Interviewer: The target is indole-3-glycerol phosphate synthase (trpC) from Aeropyrum pernix: MRDSFLQKAIASAKDRTSLLEEIAGNCSPKPGRPSLSSSIREWVYRVGGAVIAEYKRCSPSAGAISTLDPVSYVQATRDASAAYSVLTEPNWFCGSIELIPYFARYKPVLAKDFIVSETQIRIAACMGASAALLIMEALTPRELQELAAAASRYGVEVLVETPDASHAVEASRLAPGSIIGVNSRDLKTLRVDYEAMLREVSKAREQLPGEVILVAESGIDSPDKALKAFKAGAQAILVGTAFMKNPQLREKILAELLQIP

The starting antibody Fv, numbered sequentially along each chain, is: VH: EVQLVQSGAEVKKPGESLKISCKGSGYSFTSYWIEWVRQMPGKGLEWMGEIDPSDSYTKYEKNFKGQVTISADKSISTAYLQWSSLKASDTAMYYCARETYWDLSPKYAFDIWGQGTLVTVSS VL: EIVLTQSPGTLSLSPGERATLSCRSSQSLVHDDSNTYLHWYQQKPGQAPRLLIYKVSNRDSGIPDRFSGSGSGTDFTLTISRLEPEDFAVYYCMQGTDYPLTFGGGTKVEIK

Structure prediction before any mutation:
Amino acid sequence: MRDSFLQKAIASAKDRTSLLEEIAGNCSPKPGRPSLSSSIREWVYRVGGAVIAEYKRCSPSAGAISTLDPVSYVQATRDASAAYSVLTEPNWFCGSIELIPYFARYKPVLAKDFIVSETQIRIAACMGASAALLIMEALTPRELQELAAAASRYGVEVLVETPDASHAVEASRLAPGSIIGVNSRDLKTLRVDYEAMLREVSKAREQLPGEVILVAESGIDSPDKALKAFKAGAQAILVGTAFMKNPQLREKILAELLQIP
Amino acid sequence: EVQLVQSGAEVKKPGESLKISCKGSGYSFTSYWIEWVRQMPGKGLEWMGEIDPSDSYTKYEKNFKGQVTISADKSISTAYLQWSSLKASDTAMYYCARETYWDLSPKYAFDIWGQGTLVTVSS
Amino acid sequence: EIVLTQSPGTLSLSPGERATLSCRSSQSLVHDDSNTYLHWYQQKPGQAPRLLIYKVSNRDSGIPDRFSGSGSGTDFTLTISRLEPEDFAVYYCMQGTDYPLTFGGGTKVEIK
């Protein structure tokens, strides 16, 4: 019962891919897309951490989160954000692939969806995305490897979302060069386990080469939680609902980072 | 008549292994999660962890991770809590409970509880 | 970890009196889905816990209407409008919003 959302989302993504193949035709990835990893590293060098601001109008649990339009969201967040995460899933997150260009003109964009085919990756890149999300729990090891290889062919970086340190290490082996996310939200129960996420980020940091970028995901709704995630070894945090409800939270996090020597 | 029936009381010595059981009946066992709760003598309730019997996915509270093993055999509608080496501090009442999730509006509450299994570990 | 603090530790009352039990959370229990997964359980001596109230204010099937729950965010209350002899027990709040799942320390309702 609990895993029915993920199963429904995967099935929906497969159906949507068939339609996308018909509509998008032979579009080519947009040239000159900035690097997500390079932007994260630049922010880490300058201020000790990077923020990925997520644009998410709805979620399956909350329904409508905000009516804030893309332009207003960017205006409130771009000066302090390393990148944008843009939901493209239309049924539960009220997202669209057409949202990508509004963000990509300002910052690297992570296309956030239930990605099950290389067509989704190619089309996201056609719209200007710099990276694509792969959910390790939604893919077999072979599927993860194949999609990561496809992303590389399209010049698209990959963020692999994982539940813990052992999966983070495995993801790095299966998809070399990818950005690795540790998600504090359990995809089966939808509960957040923030303290466990901190421990798993720390463990992953110890086991992974220093050049591997770690991203802490979900449950970060305060400057204190953001700072703890960076101290645990994350180079970036990904914040959605909290930013949609209070875009100025990003500036509060930056202020806290600048106060740490 | 939805119920969880646990195995009987156990008296053990430190260092011994133990596996206690929780059998579900009257409902679709794989449609609900099984929770384990410890109650030390004279104390409150402590969540230990949970299992999805459909695929054996588990989640542990941090202090119990590595100290116990939670498992299930869905073919006989039974969940298990297991120690490889008991300590005197494991003396407690252990409950299994069902988590109400499967309806259209998730509750995340423990609606059916087993009767408890008393584990006594003495040197 | 979300800490649930119950007060009072012990409530000494007579049958027919109103009981008011408090549960305070160290952080908001509102889930992203807008539900608040704060639950109340009753445990009588020598027995397993029993679900009384789920999601703040919803009585479980078969629970008498003298039991009611209220609250929001971080402050929650269980009320027993008129204590019956069978209501003298320990009452626990529990949160199911975030991992780890946590219980309050309990409030013992005992006969005066």
């Amino acid at each position: 019962m609990r895993d029915s959302f993920l199963q429904k989302a995967i099935a929906s993504a497969k159906d949507r891919t068939s339609l996308l193949e018909e509509i998008a035709g032979n579009c080519s990835p947009k040239p000159g897309r900035p690097s997500l990893s390079s932007s994260i590293r630049e922010w880490v060098y300058r201020v000790g951490g990077a923020v990925i601001a997520e644009y998410k109008r709805c979620s399956p649990s909350a329904g409508a989160i905000s009516t804030l339009d893309p332009v207003s969201y960017v205006q409130a967040t771009r000066d302090a954000s390393a990148a944008y995460s843009v939901l493209t899933e239309p049924n539960w997150f009220c997202g669209s692939i057409e949202l990508i260009p509004y963000f990509a003109r300002y910052k690297p964009v992570l296309a956030k969806d239930f990605i099950v085919s290389e067509t989704q990756i190619r089309i996201a890149a056609c719209m200007g995305a710099s990276a694509a999300l792969l959910i390790m729990e939604a893919l077999t090891p072979r599927e993860l490897q194949e999609l990561a290889a496809a992303a590389s062919r399209y010049g698209v970086e990959v963020l692999v979302e994982t539940p813990d340190a052992s999966h983070a290490v495995e993801a790095s082996r299966l998809a070399p060069g990818s950005i690795i996310g540790v998600n504090s939200r359990d995809l089966k129960t939808l509960r957040v386990d923030y303290e466990a996420m901190l421990r798993e980020v720390s463990k992953a940091r110890e086991q992974l080469p220093g050049e591997v970028i770690l991203v802490a995901e979900s449950g970060i709704d305060s400057p204190d939680k953001a700072l703890k995630a960076f101290k645990a070894g994350a180079q970036a945090i990904l914040v959605g609902t909290a930013f949609m409800k209070n875009p100025q939270l990003r500036e509060k996090i930056l202020a806290e980072l600048l106060q740490i020597p | 008549e939805v119920q969880l029936v646990q195995s009987g009381a156990e008296v053990k010595k430190p260092g011994e292994s133990l596996k206690i059981s929780c059998k579900g009946s009257g409902y679709s066992f794989t449609s609900y999660w099984i929770e384990w709760v410890r109650q030390m003598p004279g104390k409150g309730l402590e969540w230990m962890g949970e299992i999805d019997p459909s695929d054996s996915y588990t989640k542990y509270e941090k202090n119990f991770k590595g100290q116990v093993t939670i498992s299930a055999d869905k073919s006989i509608s039974t969940a298990y809590l297991q120690w490889s080496s008991l300590k005197a501090s494991d003396t407690a009442m252990y409950y299994c409970a069902r988590e109400t999730y499967w309806d259209l509006s998730p509750k995340y509450a423990f609606d059916i509880w087993g009767q408890g299994t008393l584990v006594t570990v003495s040197s | 970890e979300i800490v649930l603090t119950q007060s009072p530790g012990t409530l000494s009352l007579s049958p027919g009196e109103r009981a008011t039990l408090s549960c305070r959370s160290s952080q908001s229990l509102v889930h992203d889905d807008s539900n608040t997964y704060l639950h109340w359980y009753q445990q009588k001596p020598g027995q397993a816990p029993r679900l009384l109230i789920y999601k703040v204010s919803n009585r479980d099937s078969g629970i008498p209407d003298r039991f009611s729950g209220s609250g929001s965010g971080t402050d929650f209350t269980l009320t027993i409008s008129r204590l019956e002899p069978e209501d003298f027990a320990v009452y626990y709040c529990m949160q199911g919003t975030d991992y780890p799942l946590t219980f309050g320390g309990g409030t013992k309702v005992e006969i005066k």

Designer: All structures and binding outcomes here are computed predictions, not measurements.

Interviewer: Consider heavy-chain Asp55Glu/Glu99Gly with light-chain Asp98Glu. Does that raise, lower or preserve binding?

Designer: It leaves predicted binding equally poor, so the starting design remains the parent. Acids in CDR-H2 and CDR-L3 lengthen and one in CDR-H3 disappears, but neither version docks convincingly.

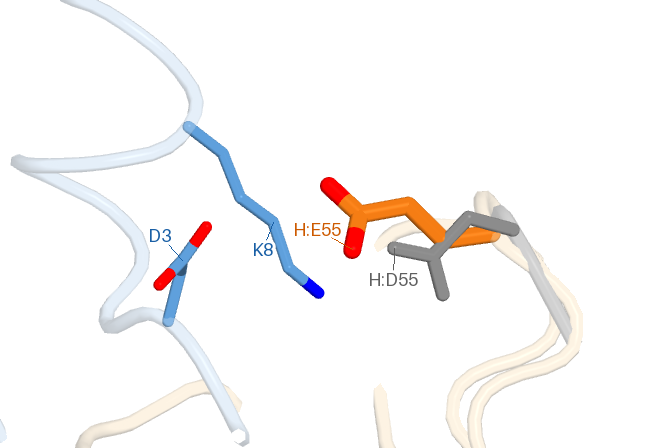
Heavy-chain Asp55Glu, with the old side chain gray, the new one orange, and target Asp3 and Lys8 blue. In every panel, a dashed line is a polar contact in that particular model; some don't hold up in repeat predictions, and the text doesn't count them.

Interviewer: Suppose heavy-chain Glu99Gly/Pro106Gly and light-chain Asp98Glu go in. What happens to binding?

Designer: Predicted binding stays put, and so does the parent. The glycines should make CDR-H3 more flexible, yet no dependable binding mode emerges.

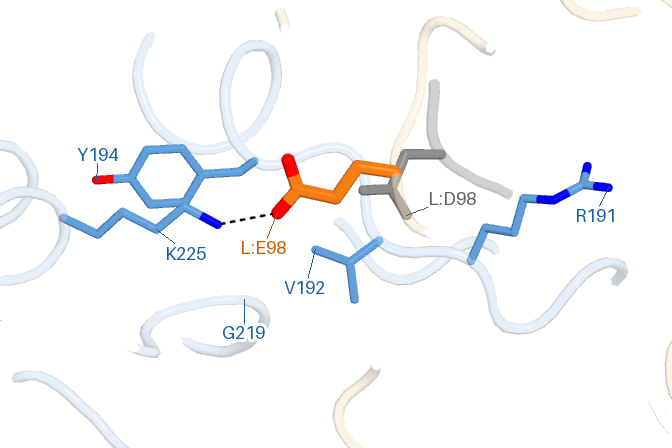
Light-chain Asp98Glu, shown with target Arg191, Val192 and Lys225.

Interviewer: Would heavy-chain Asp55Trp/Tyr108Asn with light-chain Tyr99Gln/Leu101Glu hurt how the antibody sticks?

Designer: No real effect is predicted, and the mutant is set aside. CDR-H2 gains an aromatic ring while CDR-H3 and CDR-L3 each lose one, and the placement remains uncertain.

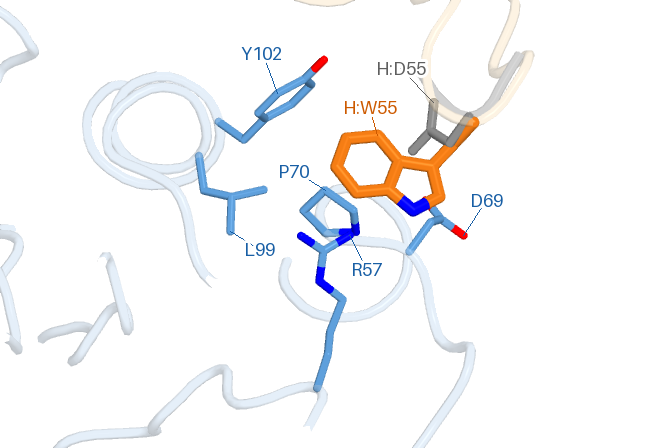
Heavy-chain Asp55Trp, shown with target Arg57, Asp69 and Tyr102.

Interviewer: Does heavy-chain Ser31Tyr/Glu99Gln with light-chain Asp98Met improve complementarity?

Designer: No, modelled binding is unchanged, and the parent stays. Neutralizing two acids and adding a ring to CDR-H1 still yields no reliable interface.

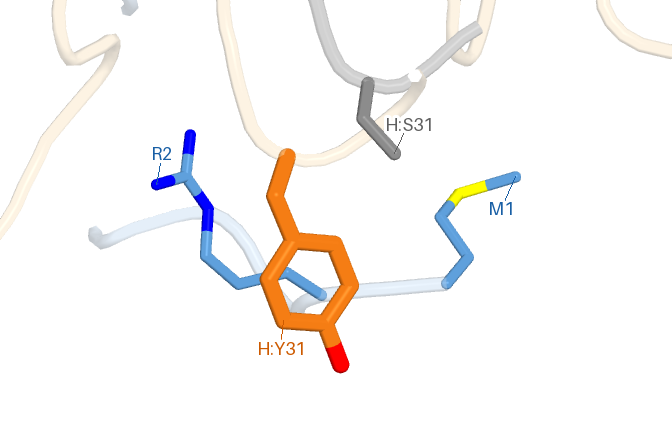
Heavy-chain Ser31Tyr, shown with target Met1 and Arg2.

Interviewer: If a mutant carried heavy-chain Asp52Tyr/Glu99Gly and light-chain His31Tyr/Asp98His, would it lose grip?

Designer: No, its predicted grip is about as poor as before, though it does become the new parent. Three acids go, and tyrosines enter CDR-H2 and CDR-L1. All four replacements carry forward, without trustworthy contacts to show a benefit from any.

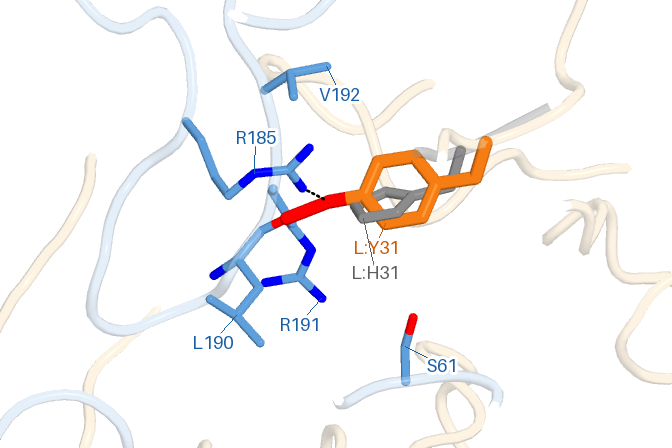
Light-chain His31Tyr, shown with target Ser61, Arg185 and Leu190.

Interviewer: Consider light-chain Tyr31Phe/Thr97Tyr. Does binding rise, fall or hold?

Designer: It holds at the same poor predicted level, and neither replacement is kept. Removing a hydroxyl from CDR-L1 and adding a phenol to CDR-L3 does not settle this parent onto the target.

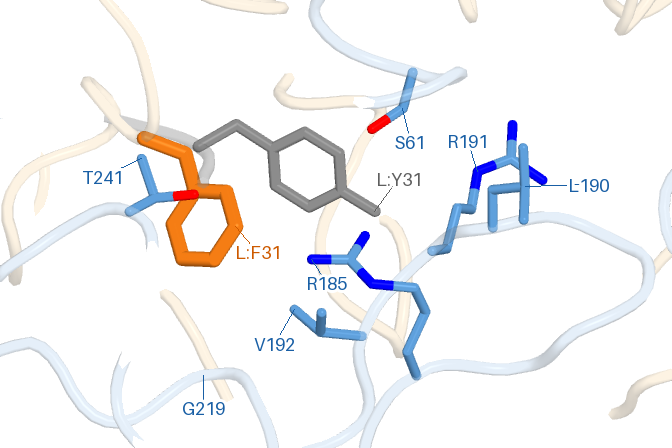
Light-chain Tyr31Phe, shown with target Arg185, Leu190 and Val192.

Interviewer: What happens with heavy-chain Tyr101Arg and light-chain His98Leu?

Designer: Computed binding stays poor, and the parent stands. CDR-H3 gains a positive charge and CDR-L3 a hydrophobic side chain, but the docking is too uncertain to interpret.

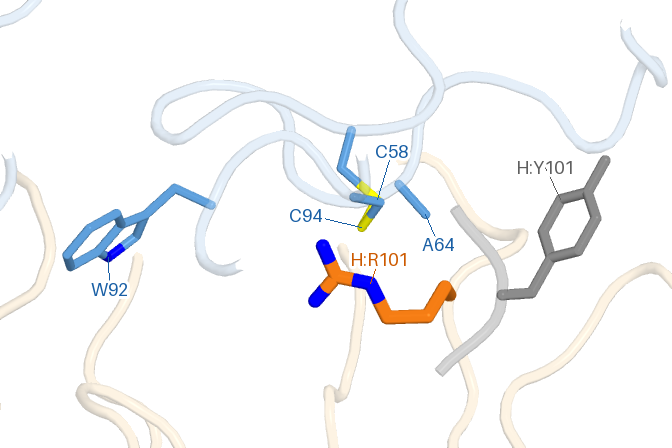
Heavy-chain Tyr101Arg, shown with target Cys58, Trp92 and Cys94.

Interviewer: Would heavy-chain Tyr52Asp/Ser105Glu hurt?

Designer: No, it is predicted to help greatly, and this becomes the parent. A defined interface appears, in which the restored heavy-chain Asp52 forms a salt bridge with target Arg2. Heavy-chain Glu105, in CDR-H3, makes no lasting target contact.

Extra negative charge may suit a site rich in arginine and lysine, but neither replacement can take the credit alone. The starting design also has heavy-chain Asp52, so that residue is not sufficient.

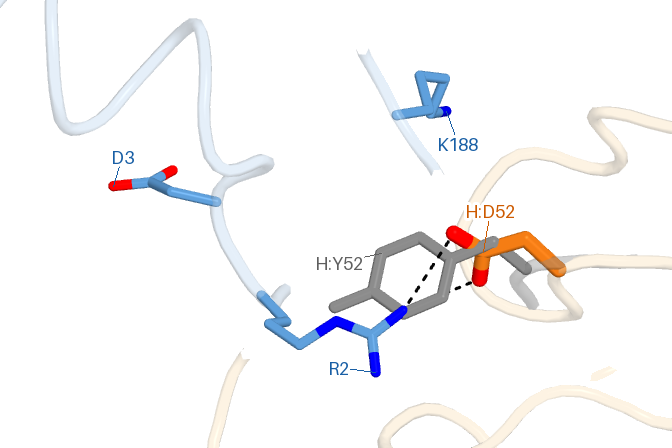
Heavy-chain Tyr52Asp, shown with target Arg2, Asp3 and Lys188.

Interviewer: Does light-chain Asp32Pro/Asp33Glu/Thr97Tyr improve the fit?

Designer: No, predicted binding worsens sharply, and the parent stays. In the parent, light-chain Asp32 forms salt bridges with target Lys56 and Arg185, while light-chain Asp33 hydrogen-bonds to target Ser61 and rests against Ala62. Light-chain Thr97 pairs backbone to backbone with target Val192.

The mutant has no clear binding mode. Proline removes a charge and constrains CDR-L1, a plausible cause, although the other replacements may contribute.

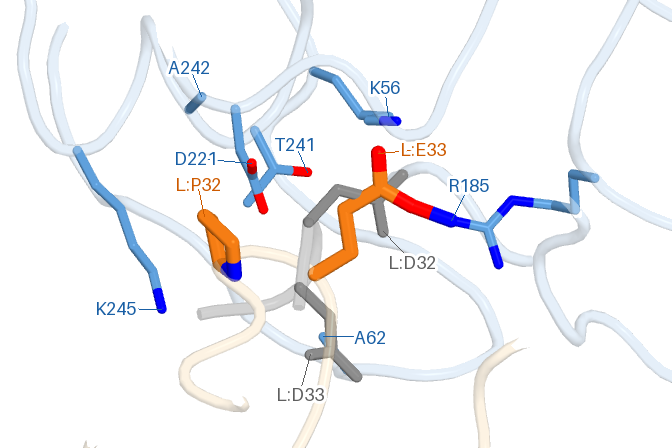
Light-chain Asp32Pro/Asp33Glu, shown with target Lys56, Ala62 and Arg185.

Interviewer: If light-chain Tyr31His/Asp32Thr were made, would it lose grip?

Designer: Yes, its modelled grip loosens greatly, so it is dropped. The parent's light-chain Tyr31 hydrogen-bonds to target Arg185 and the backbone of Leu190, beside the salt bridges of light-chain Asp32. Histidine is shorter and threonine uncharged, so weakening both links to target Arg185 may be why the docking becomes unreliable.

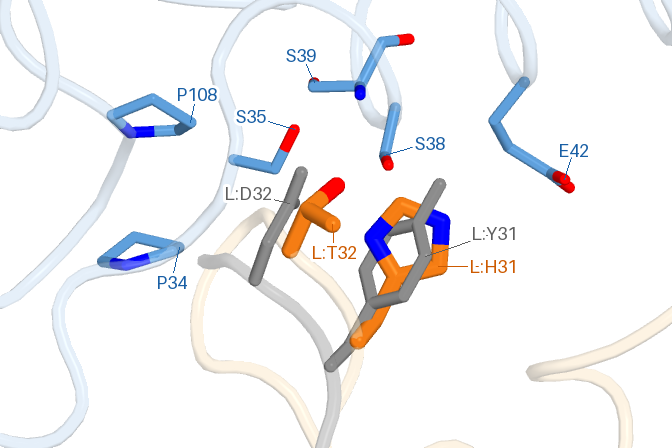
Light-chain Tyr31His/Asp32Thr, shown with target Ser35, Ser38 and Glu42.

Interviewer: Consider light-chain Tyr31His/Thr97Asp. Does it raise, lower or preserve binding?

Designer: It probably lowers predicted binding, and the parent is retained. Light-chain His31 only grazes target Ser61, Arg185, Leu190 and Thr241, without the tyrosine's hydrogen bonds. Light-chain Asp97 keeps the backbone pairing with target Val192.

Elsewhere, heavy-chain Ser31 loses a backbone hydrogen bond to target Arg2, which heavy-chain Leu104 now leans against. Light-chain Asp32 and Asp33 gain contacts with target Thr241 and Ser61, respectively, apparently without making up the loss.

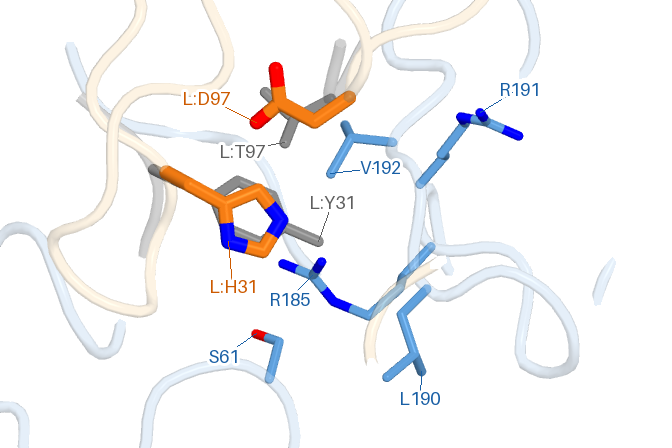
Light-chain Tyr31His/Thr97Asp, shown with target Arg185, Leu190 and Val192.

Interviewer: Suppose heavy-chain Glu105Ser and light-chain Tyr31His/Tyr99Trp are introduced. What happens?

Designer: Predicted binding decreases steeply, so the parent stays. Its light-chain Tyr99 hydrogen-bonds to target Thr189, lies against Thr189, Arg191 and Asp193, and pairs with the Val192 backbone. The mutant no longer docks convincingly.

Tryptophan is bulkier and lacks the hydroxyl, so it may fit that spot badly. However, light-chain Tyr31 and the charge of heavy-chain Glu105 also go, and the effects cannot be separated.

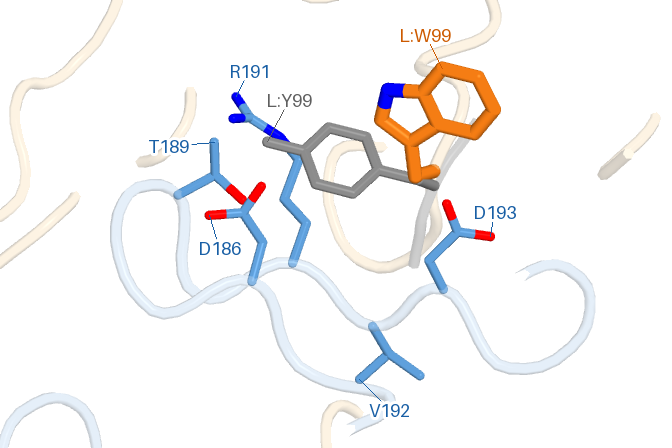
Light-chain Tyr99Trp, shown with target Thr189, Arg191 and Asp193.

Interviewer: Would light-chain Tyr31Phe/Ser34Gly/Thr97Tyr hurt how it sticks?

Designer: No, it is expected to help, and this becomes the parent. Light-chain Phe31 has no persistent contact, but light-chain Tyr97 takes over the hydrogen bonds to target Arg185 and the Leu190 backbone. It also keeps the backbone pairing with target Val192 and adds packing there. Light-chain position 34 goes from brushing target Ile65 to brushing Lys245.

Heavy-chain Glu35 loses its salt bridge with target Arg191, and light-chain Tyr99 its packing against target Thr189. The new tyrosine may outweigh those losses, though no mutant isolates it. Context seems to matter, since light-chain Tyr31Phe/Thr97Tyr does nothing for the earlier, poorly docked parent.

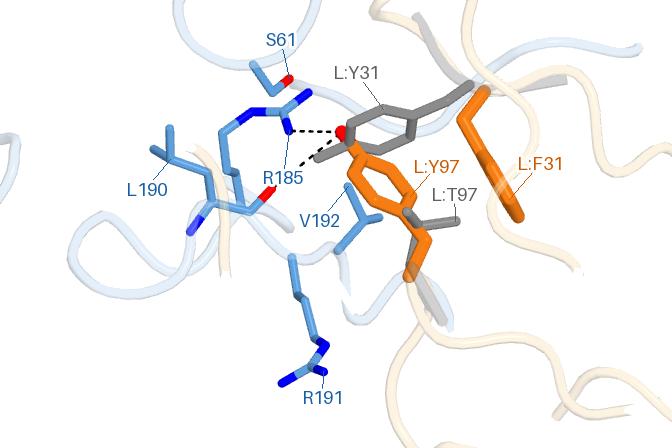
Light-chain Tyr31Phe/Thr97Tyr, shown with target Arg185, Leu190 and Val192.

Interviewer: Does heavy-chain Trp102Met with light-chain Asp32Trp improve complementarity?

Designer: No, computed binding is far worse, and neither is kept. In the parent, heavy-chain Trp102 nestles among target Phe5, Pro60, Ser61, Trp92 and Leu190. Light-chain Asp32 makes a salt bridge with target Arg185 and a backbone hydrogen bond to Thr241.

The mutant finds no dependable placement. Methionine may underfill the largely hydrophobic patch, and tryptophan cannot supply the acid's charge. Either change could be responsible.

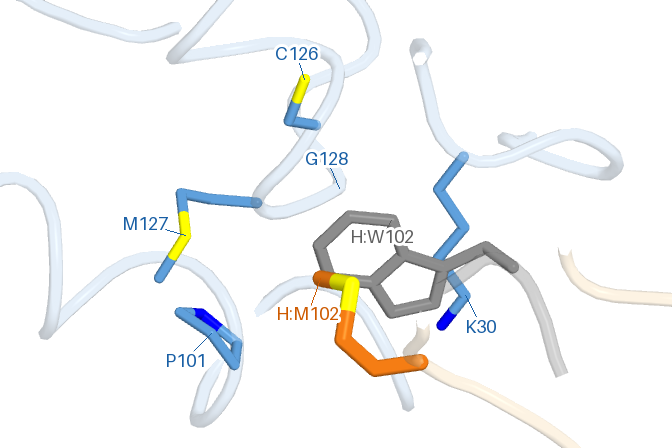
Heavy-chain Trp102Met, shown with target Lys30, Pro101 and Met127.

Interviewer: Which design comes out best overall?

Designer: The one carrying heavy-chain Glu99Gly/Ser105Glu and light-chain His31Phe/Ser34Gly/Thr97Tyr/Asp98His relative to the start. Its predicted binding is far better, with a confidently modelled interface: VH: EVQLVQSGAEVKKPGESLKISCKGSGYSFTSYWIEWVRQMPGKGLEWMGEIDPSDSYTKYEKNFKGQVTISADKSISTAYLQWSSLKASDTAMYYCARGTYWDLEPKYAFDIWGQGTLVTVSS VL: EIVLTQSPGTLSLSPGERATLSCRSSQSLVFDDGNTYLHWYQQKPGQAPRLLIYKVSNRDSGIPDRFSGSGSGTDFTLTISRLEPEDFAVYYCMQGYHYPLTFGGGTKVEIK

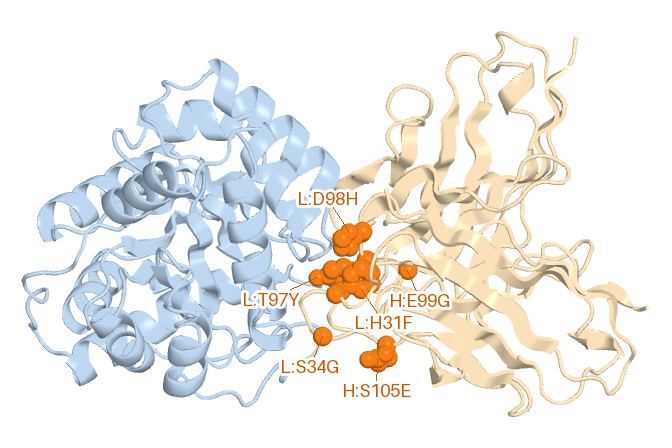
The final complex, with the target pale blue, the binder pale orange, and side chains that differ from the start as orange spheres.

Interviewer: What does this target want from a binder?

Designer: The predictions favor acids and aromatic rings around the target loop from Arg185 to Asp193. Light-chain Asp32 meets target Arg185, heavy-chain Glu50 meets target Arg191, and heavy-chain Asp52 and Asp55 now meet target Lys188. Heavy-chain Lys59 and Tyr57 engage target Asp186, while heavy-chain Asp103 reaches target Arg2 outside the loop.

They also favor tyrosines at light-chain 97 and 99, combining hydrogen bonds, packing and backbone pairing with target Val192. Both improved designs offer target Arg185 and Leu190 a tyrosine, from light-chain 31 or 97. Heavy-chain Trp33, Tyr101 and Tyr108 line the same loop, and heavy-chain Trp102 gives the hydrophobic patch a broad ring.

They argue against replacing light-chain Asp32, light-chain Tyr99 or heavy-chain Trp102, and against histidine at light-chain 31. Each warning is an inference from mutants with several replacements.